Changing a minibinder against a biotin carboxyl carrier protein

The surface covered by the binder had two parts. Near the target's N-terminus, a helix and the strands after it offered hydrophobic side chains bordered by acidic ones. Further along the chain lay a strand with neighbouring loops. The target was the biotin carboxyl carrier protein of acetyl-CoA carboxylase from Caldisericum exile, possibly a single domain of it.

Target sequence: MRNRDSISKEIKDIVDLAKENGILELNLEIGDLKLHLKFKEGEVLEENINKKPSLPANNIEQNATETKSNVFLVKSPLVGTFYRKPNPNAKPFVEVGDIVEKGQTLCIVETMKIMNEIIAERKGKITKILVEDGAMVEVETPLFEIEEIYED

The starting binder had 81 residues: DRPRLIARLRYPRGLSEAELRRQRRVNRLFGLRFIRLFLLYVGELSDDEVIFVRQQTDPERGEAVFQFEKGLRGSPPPPLQ

Backbone model:
């Protein structure tokens, strides 16, 4: 039963990590296991700090005339190999000029059989692809430049 | 049969930029732990098997969702849950 002991230990370590890092809730489903934990705020510190209602008070509105398009970078979350395609014979997930939707796969960063799908977190237009297919990337390597598209 | 792991974290909203940078590091640590857990669960992968990993974050809601599924190299990525 060594594998079951290792799984239990890893789950315990995950729960401890959540406590140490101020996580408020953890939902975990794996196989038949379903775990839902709530962690009390301030439990790691002490309890007498009131949460202020933090409605923002002052806002400095700026009519910046030099503001560019709302462009943002999509960056790699880990070290790996950048792939534009799901396999060598497929078409790329996206091309420059494409409009992408929230949740749409942009590429894969592979580390040792772990295929990390990099998805669009917001709707936008791909303006640049900053890494060549098959190239190595590191944590925080920019992969795409995207012009955000707001919906009315 | 496709083994899966789905995990959802909630963390505080309204974080400063410095706090968001720290939270991104924390989310990466959880991602690595979930990967290790999933590998313990599925065991050894055959030559054609891979694990698809998807992470979505929403800092405005203070949420991070992690999805893992065993599949075959070259397959379409699994649908988002």
């Amino acid at each position: 039963m060594r594998n079951r002991d290792s799984i239990s230990k890893e789950i315990k370590d995950i729960v401890d990590l959540a406590k140490e890092n101020g996580i408020l809730e953890l939902n975990l489903e794996i196989g038949d296991l379903k775990l839902h934990l709530k962690f009390k705020e301030g439990e790691v510190l002490e309890e007498n700090i009131n949460k202020k209602p933090s409605l923002p008070a002052n806002n400095i509105e700026q009519n910046a005339t030099e503001t560019k398009s709302n462009v943002f970078l999509v960056k790699s979350p880990l070290v790996g190999t950048f792939y534009r395609k799901p396999n060598p014979n497929a078409k790329p997930f996206v091309e420059v000029g494409d409009i992408v939707e929230k949740g749409q796969t942009l590429c894969i960063v592979e580390t040792m059989k772990i295929m990390n799908e990099i998805i669009a977190e917001r709707k936008g237009k791909i303006t640049k692809i900053l890494v060549e297919d098959g190239a190595m990337v590191e944590v925080e390597t920019p992969l795409f430049e995207i012009e955000e598209i707001y919906e009315d | 049969d496709r083994p899966r792991l789905i995990a959802r974290l909630r963390y505080p909203r309204g974080l400063s930029e410095a706090e968001l940078r720290r939270q991104r590091r924390v989310n990466r640590l959880f991602g690595l732990r979930f990967i290790r857990l999933f590998l313990l669960y599925v065991g050894e992968l055959s030559d054609d098997e891979v694990i698809f990993v998807r992470q979505q974050t929403d800092p405005e809601r203070g949420e991070a969702v992690f999805q893992f599924e065993k599949g075959l190299r070259g397959s379409p990525p699994p649908p988002l849950q």

The binder's first strand paired with the target between L24 and E29, and its helix lay against the target's helix. Its second strand paired with the target between K113 and E117, and a late loop reached in nearby. All structures and effects were computed, and none was measured by experiment.

Each step made several binder changes at once to the parent sequence, the best design up to that point. Explanations are therefore inferences, and no outcome can be assigned to one change alone.

Step 1. F30Y, V53M and T57H were predicted to boost binding. In the binder's helix, Y30 kept the ring's contacts with target I14, L17, A18 and I23, while its hydroxyl added hydrogen bonding to the backbone of I14 and A18. On the second strand, M53 preserved the valine's contacts, and H57 lay against target E121 instead of hydrogen bonding to it. All three changes were carried forward.

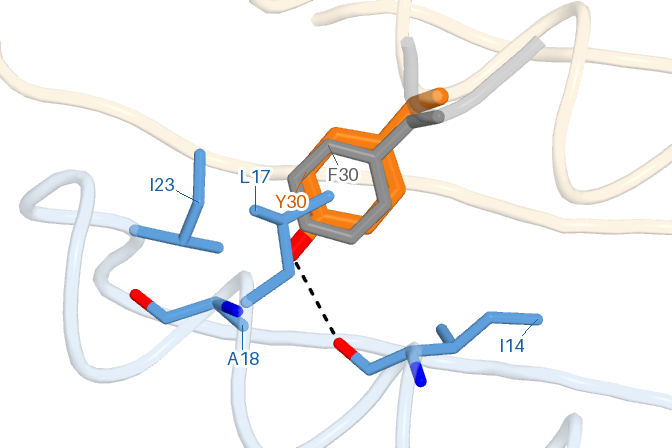
F30Y beside target I14, L17, A18 and I23, with the old side chain gray, the new one orange and target residues blue. Here and below, any dashes link polar atoms that lie close in one sampled model; some don't hold up in repeat predictions, and the text doesn't count them.

Step 2. With L37W, I51L and Q56E, computed binding went down. Binder L37 had reached from the helix into a hydrophobic cluster of target I7, I11, I14, L28 and I30. Tryptophan reached target L33 but lost I7 and I14, suggesting that it was too bulky to sit the same way. The two second-strand changes kept their contacts. The parent sequence stayed.

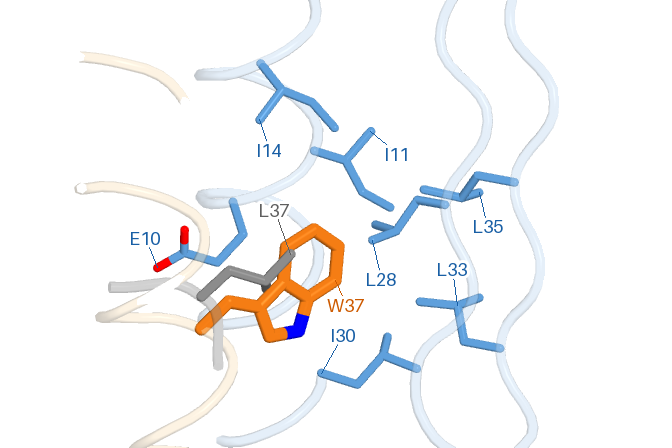
L37W among target I11, I14, L28, I30 and L33.

Step 3. Y30L, L39Q, S46A and P77F gave a better predicted binder. In the late loop, F77 traded proline's contact with target P86 for I108 and M115 while keeping E117, plausibly covering more hydrophobic surface. L30 gave up the tyrosine's hydrogen bonding and its contact with target I14, but still met L17, A18 and I23. Helix residue Q39 remained peripheral, and loop residue A46 kept its backbone hydrogen bond to target K113. This became the parent sequence.

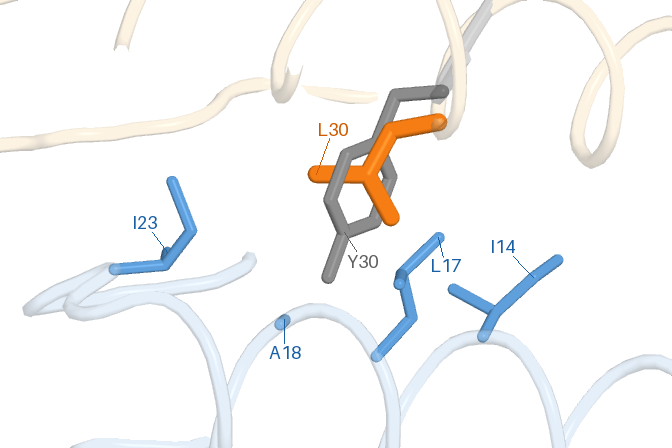
Y30L with target I14, L17, A18 and I23.

Step 4. The combination of P12G, I51Y and M53R ranked worse and was dropped. Glycine lost most of the contact that the loop proline had made with target L24, and may have loosened the loop. Y51 and R53 maintained the second strand's pairing, and R53 added a hydrogen bond to target N116, but the set still fell short.

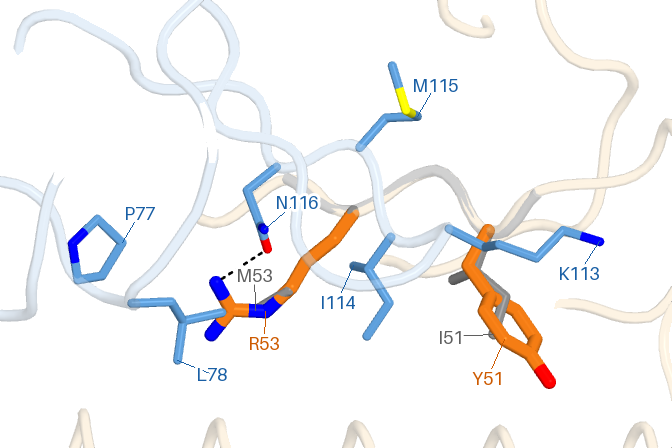
M53R and I51Y near target K113, I114, M115 and N116.

Step 5. R4V, R10Y and H57Y left computed binding about level. On the first strand, Y10 lost the arginine's salt bridge to target E25 but preserved the backbone pairing, which may have mattered more. Binder position 4 stayed at the fringe, and Y57 rested on target E121 as histidine had. None was kept.

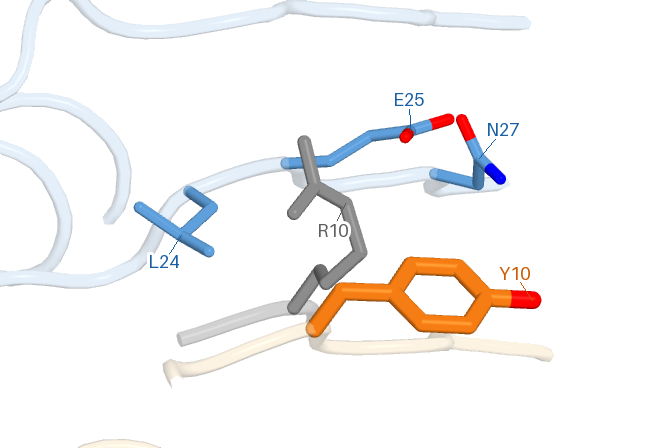
R10Y beside target L24, E25 and N27.

Step 6. R8Q, L30Y, L37Y and E49Y were predicted to diminish binding. Like tryptophan, tyrosine at binder position 37 lost target I14. On the second strand, Y49 lost a backbone hydrogen bond to target K113. Y30 regained its earlier hydrogen bonding and Q8 added a bond to target N27, so new polar contacts were evidently not enough. The parent sequence was retained.

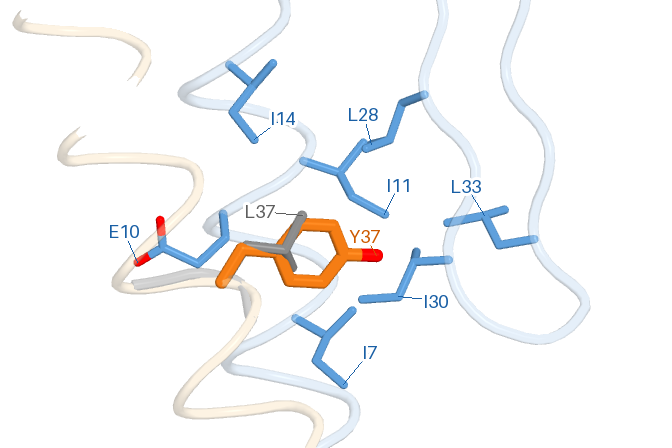
L37Y among target I7, I11, I14, L28 and I30.

Step 7. R4L, L30Y and F34A made a poorer predicted binder, which was set aside. In the helix, F34 had covered target I14 and L26, whereas alanine only grazed I14, probably leaving a gap. Y30 shifted toward target L26, away from A18 and I23, and formed no hydrogen bonds. L4 remained marginal.

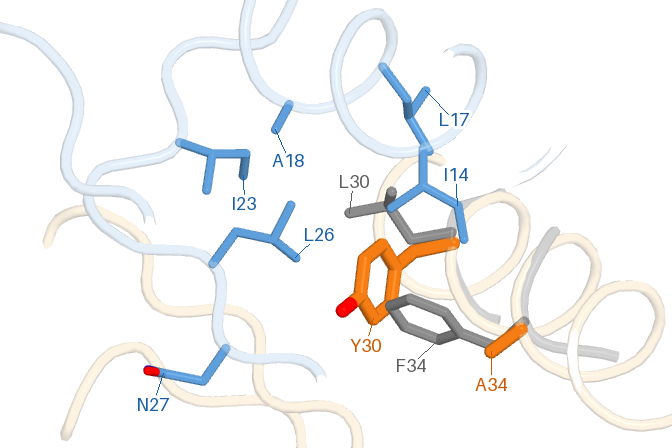
L30Y and F34A near target I14, L17, I23 and L26.

Step 8. After R4Y, R8S, E19Q and L32I, the design ranked much as before. On the first strand, Y4 gained a hydrogen bond to target E29 and S8 one to N27. Such bonds may offer little when water can satisfy the same groups. Helix residues Q19 and I32 made no lasting contact with the target. The parent sequence stood.

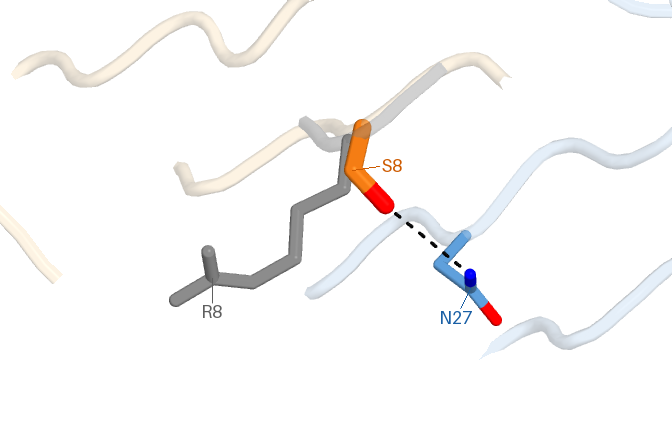
R8S beside target N27.

Step 9. V50L, R73Q and F77I sent computed binding down. Both late-loop changes removed contacts: neutral Q73 lost the salt bridge to target E110, and the smaller I77 touched target P86 and I108 but no longer M115 or E117. On the second strand, L50 made the same contacts as valine. The changes were discarded.

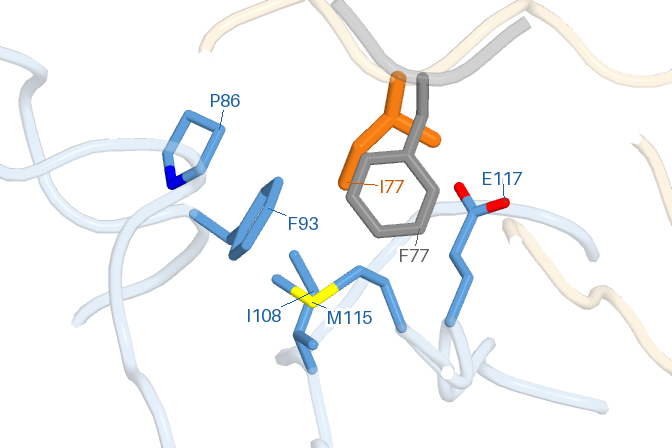
F77I with target P86, I108, M115 and E117.

Step 10. L40V, E49W and H57Y made little difference to predicted binding and were not adopted. The shorter V40 in the helix kept target S6 but lost N3, I7 and E10. W49 retained the backbone bond to target K113, and Y57 drew away from E121. New hydrogen bonds from binder L45 to target K113 and from binder Q55 to target N116 may have offset the losses.

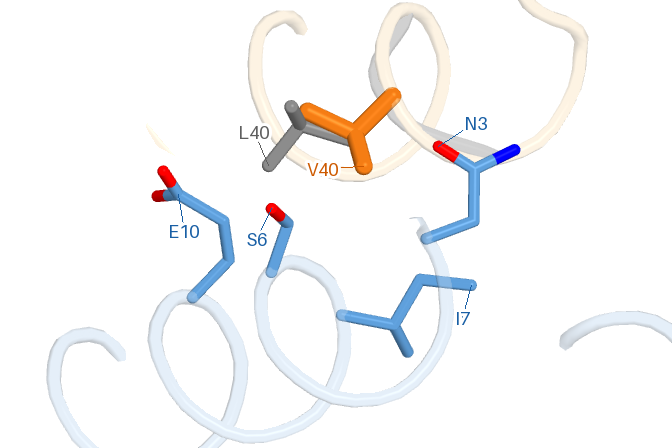
L40V near target N3, S6, I7 and E10.

Step 11. With F34L, Q56R and F68I, computed binding went up. On the second strand, Q56 had simply rested on target I119. Arginine kept that contact and used its long, positive side chain to form a salt bridge with target E117 and a hydrogen bond to the backbone of G103, a likely source of the gain. L34 still covered target I14, though not L26, and I68 on the third strand lay away from the interface. This design became the parent sequence.

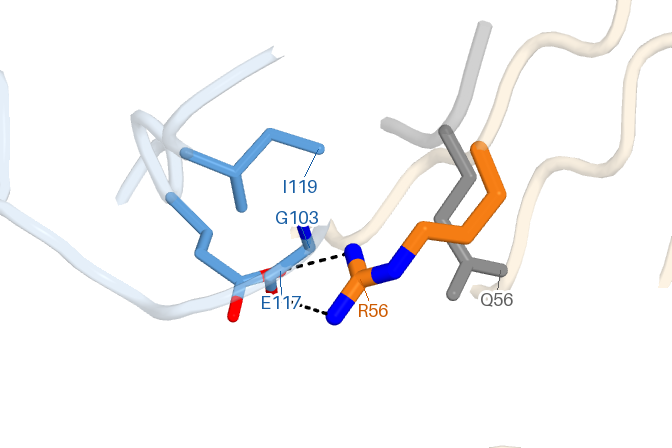
Q56R with target G103, E117 and I119.

Step 12. L30Y, E49T and R73H ranked far worse and were dropped. H73 lost the salt bridge to target E110, as glutamine had. Y30 gained target I14 and A18 but lost I23 and made no hydrogen bonds, while T49 kept its backbone bond. Tyrosine at 30 had now appeared in three poorer sets, hinting that leucine fitted better despite the outcome of step 1.

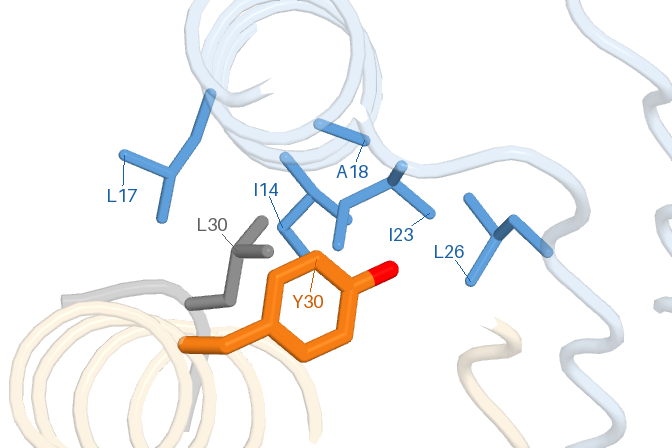
L30Y near target I14, L17, A18 and I23.

Step 13. Predicted binding diminished with L9M, R10A, R28F and L37Q. Q37 put a polar amide into the hydrophobic cluster and lost target I7 and L28. On the first strand, M9 moved from target I23 to L26, and A10 lost the salt bridge to E25. Helix residue F28 lay on target P77 as arginine had. Nothing was carried forward.

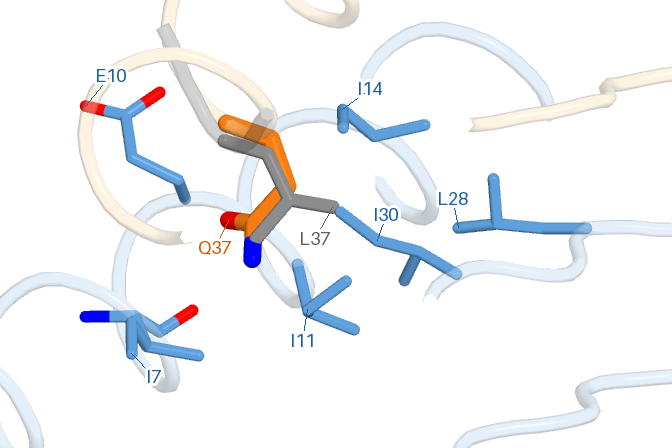
L37Q among target I7, I11, I14 and L28.

Step 14. I6R, P12L, E19T and I35L yielded a poorer predicted binder, so the parent sequence stayed. The changed residues' own contacts did not explain this: R6 still paired with target E29, L12 met L24, L35 met I114, and T19 stayed clear. Elsewhere, binder L30, L37 and L40 lost target I23, L28 and E10 respectively, perhaps reflecting a shifted helix.

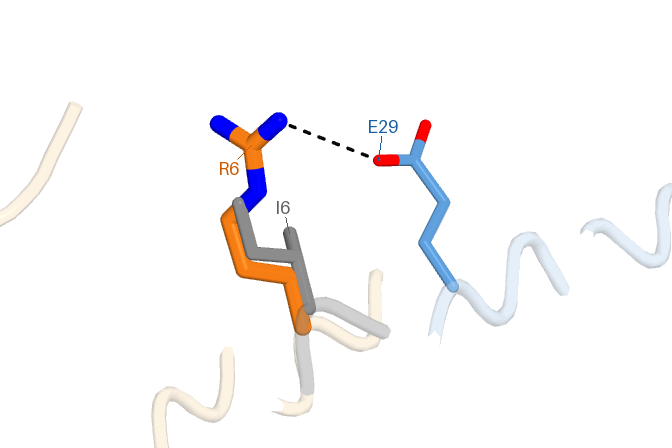
I6R beside target E29.

Step 15. R8K, R28H and R56Q were predicted to diminish binding sharply. Returning to glutamine at 56 removed the links to target E117 and G103 and most of the contact with I119, supporting the reading of step 11. K8 kept its strand pairing. H28 gained target L78, V139 and a hydrogen bond to the backbone of P77, without rescuing the design. The set was rejected.

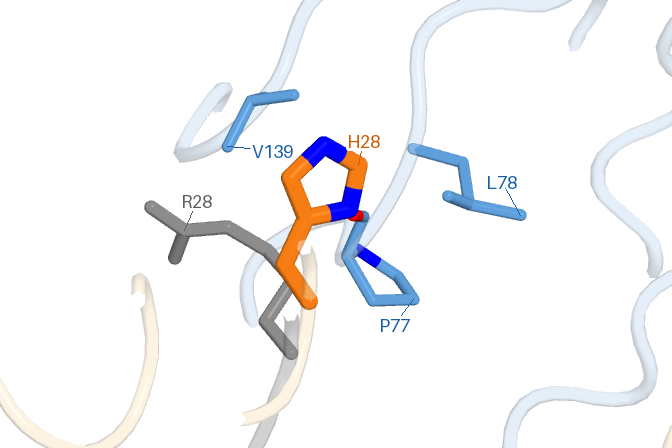
R28H near target P77, L78 and V139.

Step 16. L9I, D47E and F52R ranked much worse and were not kept. On the second strand, F52 had covered target M115, which the charged arginine hardly reached. Binder R56, though unchanged, also lost its bonds to target E117 and G103, and binder E49 its bond to K113, suggesting a disturbance along the strand. I9 still met target I23, and loop residue E47 remained peripheral.

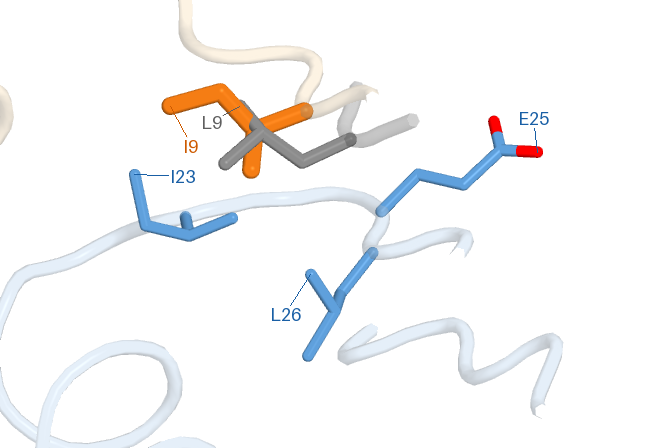
L9I with target I23, E25 and L26.

Step 17. Computed binding held steady with I6L, E19D and R36N, and the parent sequence remained. L6 paired with target E29 through its backbone, just as isoleucine had, and D19 made no lasting contact. In the helix, N36 replaced a salt bridge to target E10 with a hydrogen bond, apparently an adequate substitute.

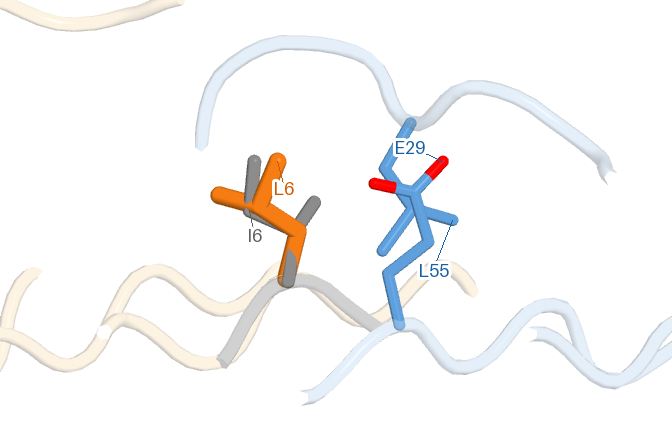
I6L beside target E29.

Step 18. L40F, D47A, R54H and F77H gave a far poorer predicted binder, which was discarded. H54 on the second strand and H77 both hydrogen bonded to target E117, but the salt bridges to it from binder positions 54 and 56 disappeared. H77 also lost target M115, and F40 lost I7 and E10. A47 gave up only a faint contact with target K113.

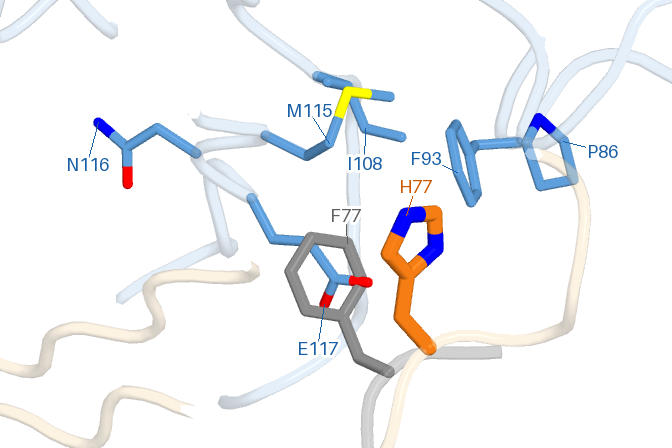
F77H near target P86, I108, M115 and E117.

Step 19. With F38M, I51L and F77L, the design ranked worse. L77 moved to target F93, leaving I108, M115 and E117, so every replacement for F77 had lost M115. Helix residue M38 made fuller contact with target I30, and L51 preserved the strand pairing, but these did not appear to compensate. The parent sequence was kept.

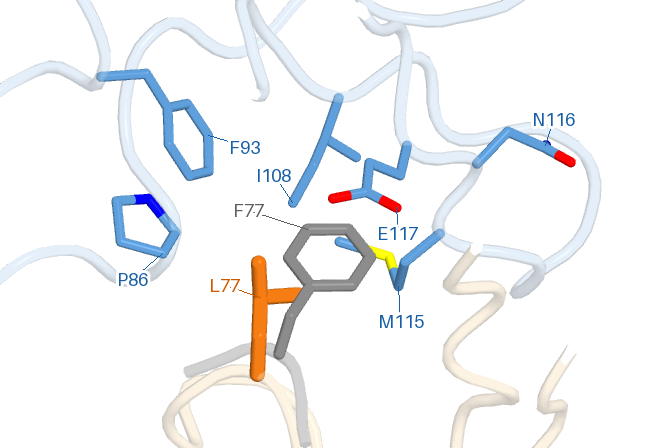
F77L with target F93, I108, M115 and E117.

The best design was the one from step 11. It ranked far better than the start and had a confidently predicted interface, carrying F30L, F34L, L39Q, S46A, V53M, Q56R, T57H, F68I and P77F.

Final sequence: DRPRLIARLRYPRGLSEAELRRQRRVNRLLGLRLIRLFQLYVGELADDEVIFMRQRHDPERGEAVFQIEKGLRGSPFPPLQ

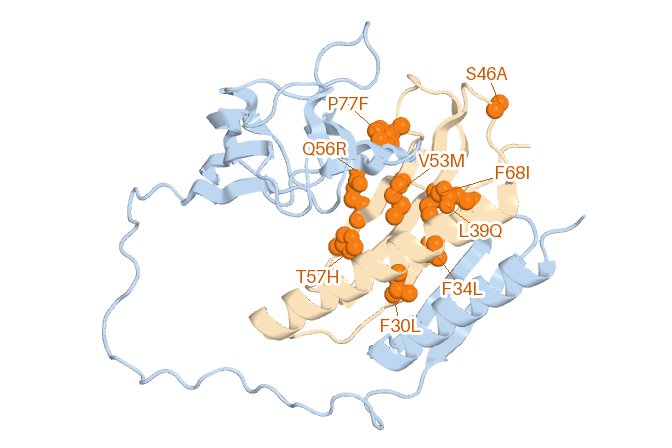
The final complex, with the target pale blue, the binder pale orange and side chains differing from the start as orange spheres.

For this target, the predictions favored a binder that paired with both target strands, through binder positions 6, 8 and 10 on one side and 51 and 53 on the other. Between them, the helix did best with leucine at 30, 34 and 37, facing the hydrophobic surface around target I7, I11, I14, L17, I23 and L28. Phenylalanines at binder positions 52 and 77 suited target M115. Arginines were favored at 54 and 56 for target E117, with R56 also reaching G103, and at 73 for target E110.

The predictions argued against large aromatic or polar residues at binder position 37, alanine at 34, a return to tyrosine at 30, arginine at 52 and the replacements tried for F77. Every set that broke the salt bridge from R56 to target E117 ranked far worse, whereas extra hydrogen bonds at the margins brought no clear predicted gain.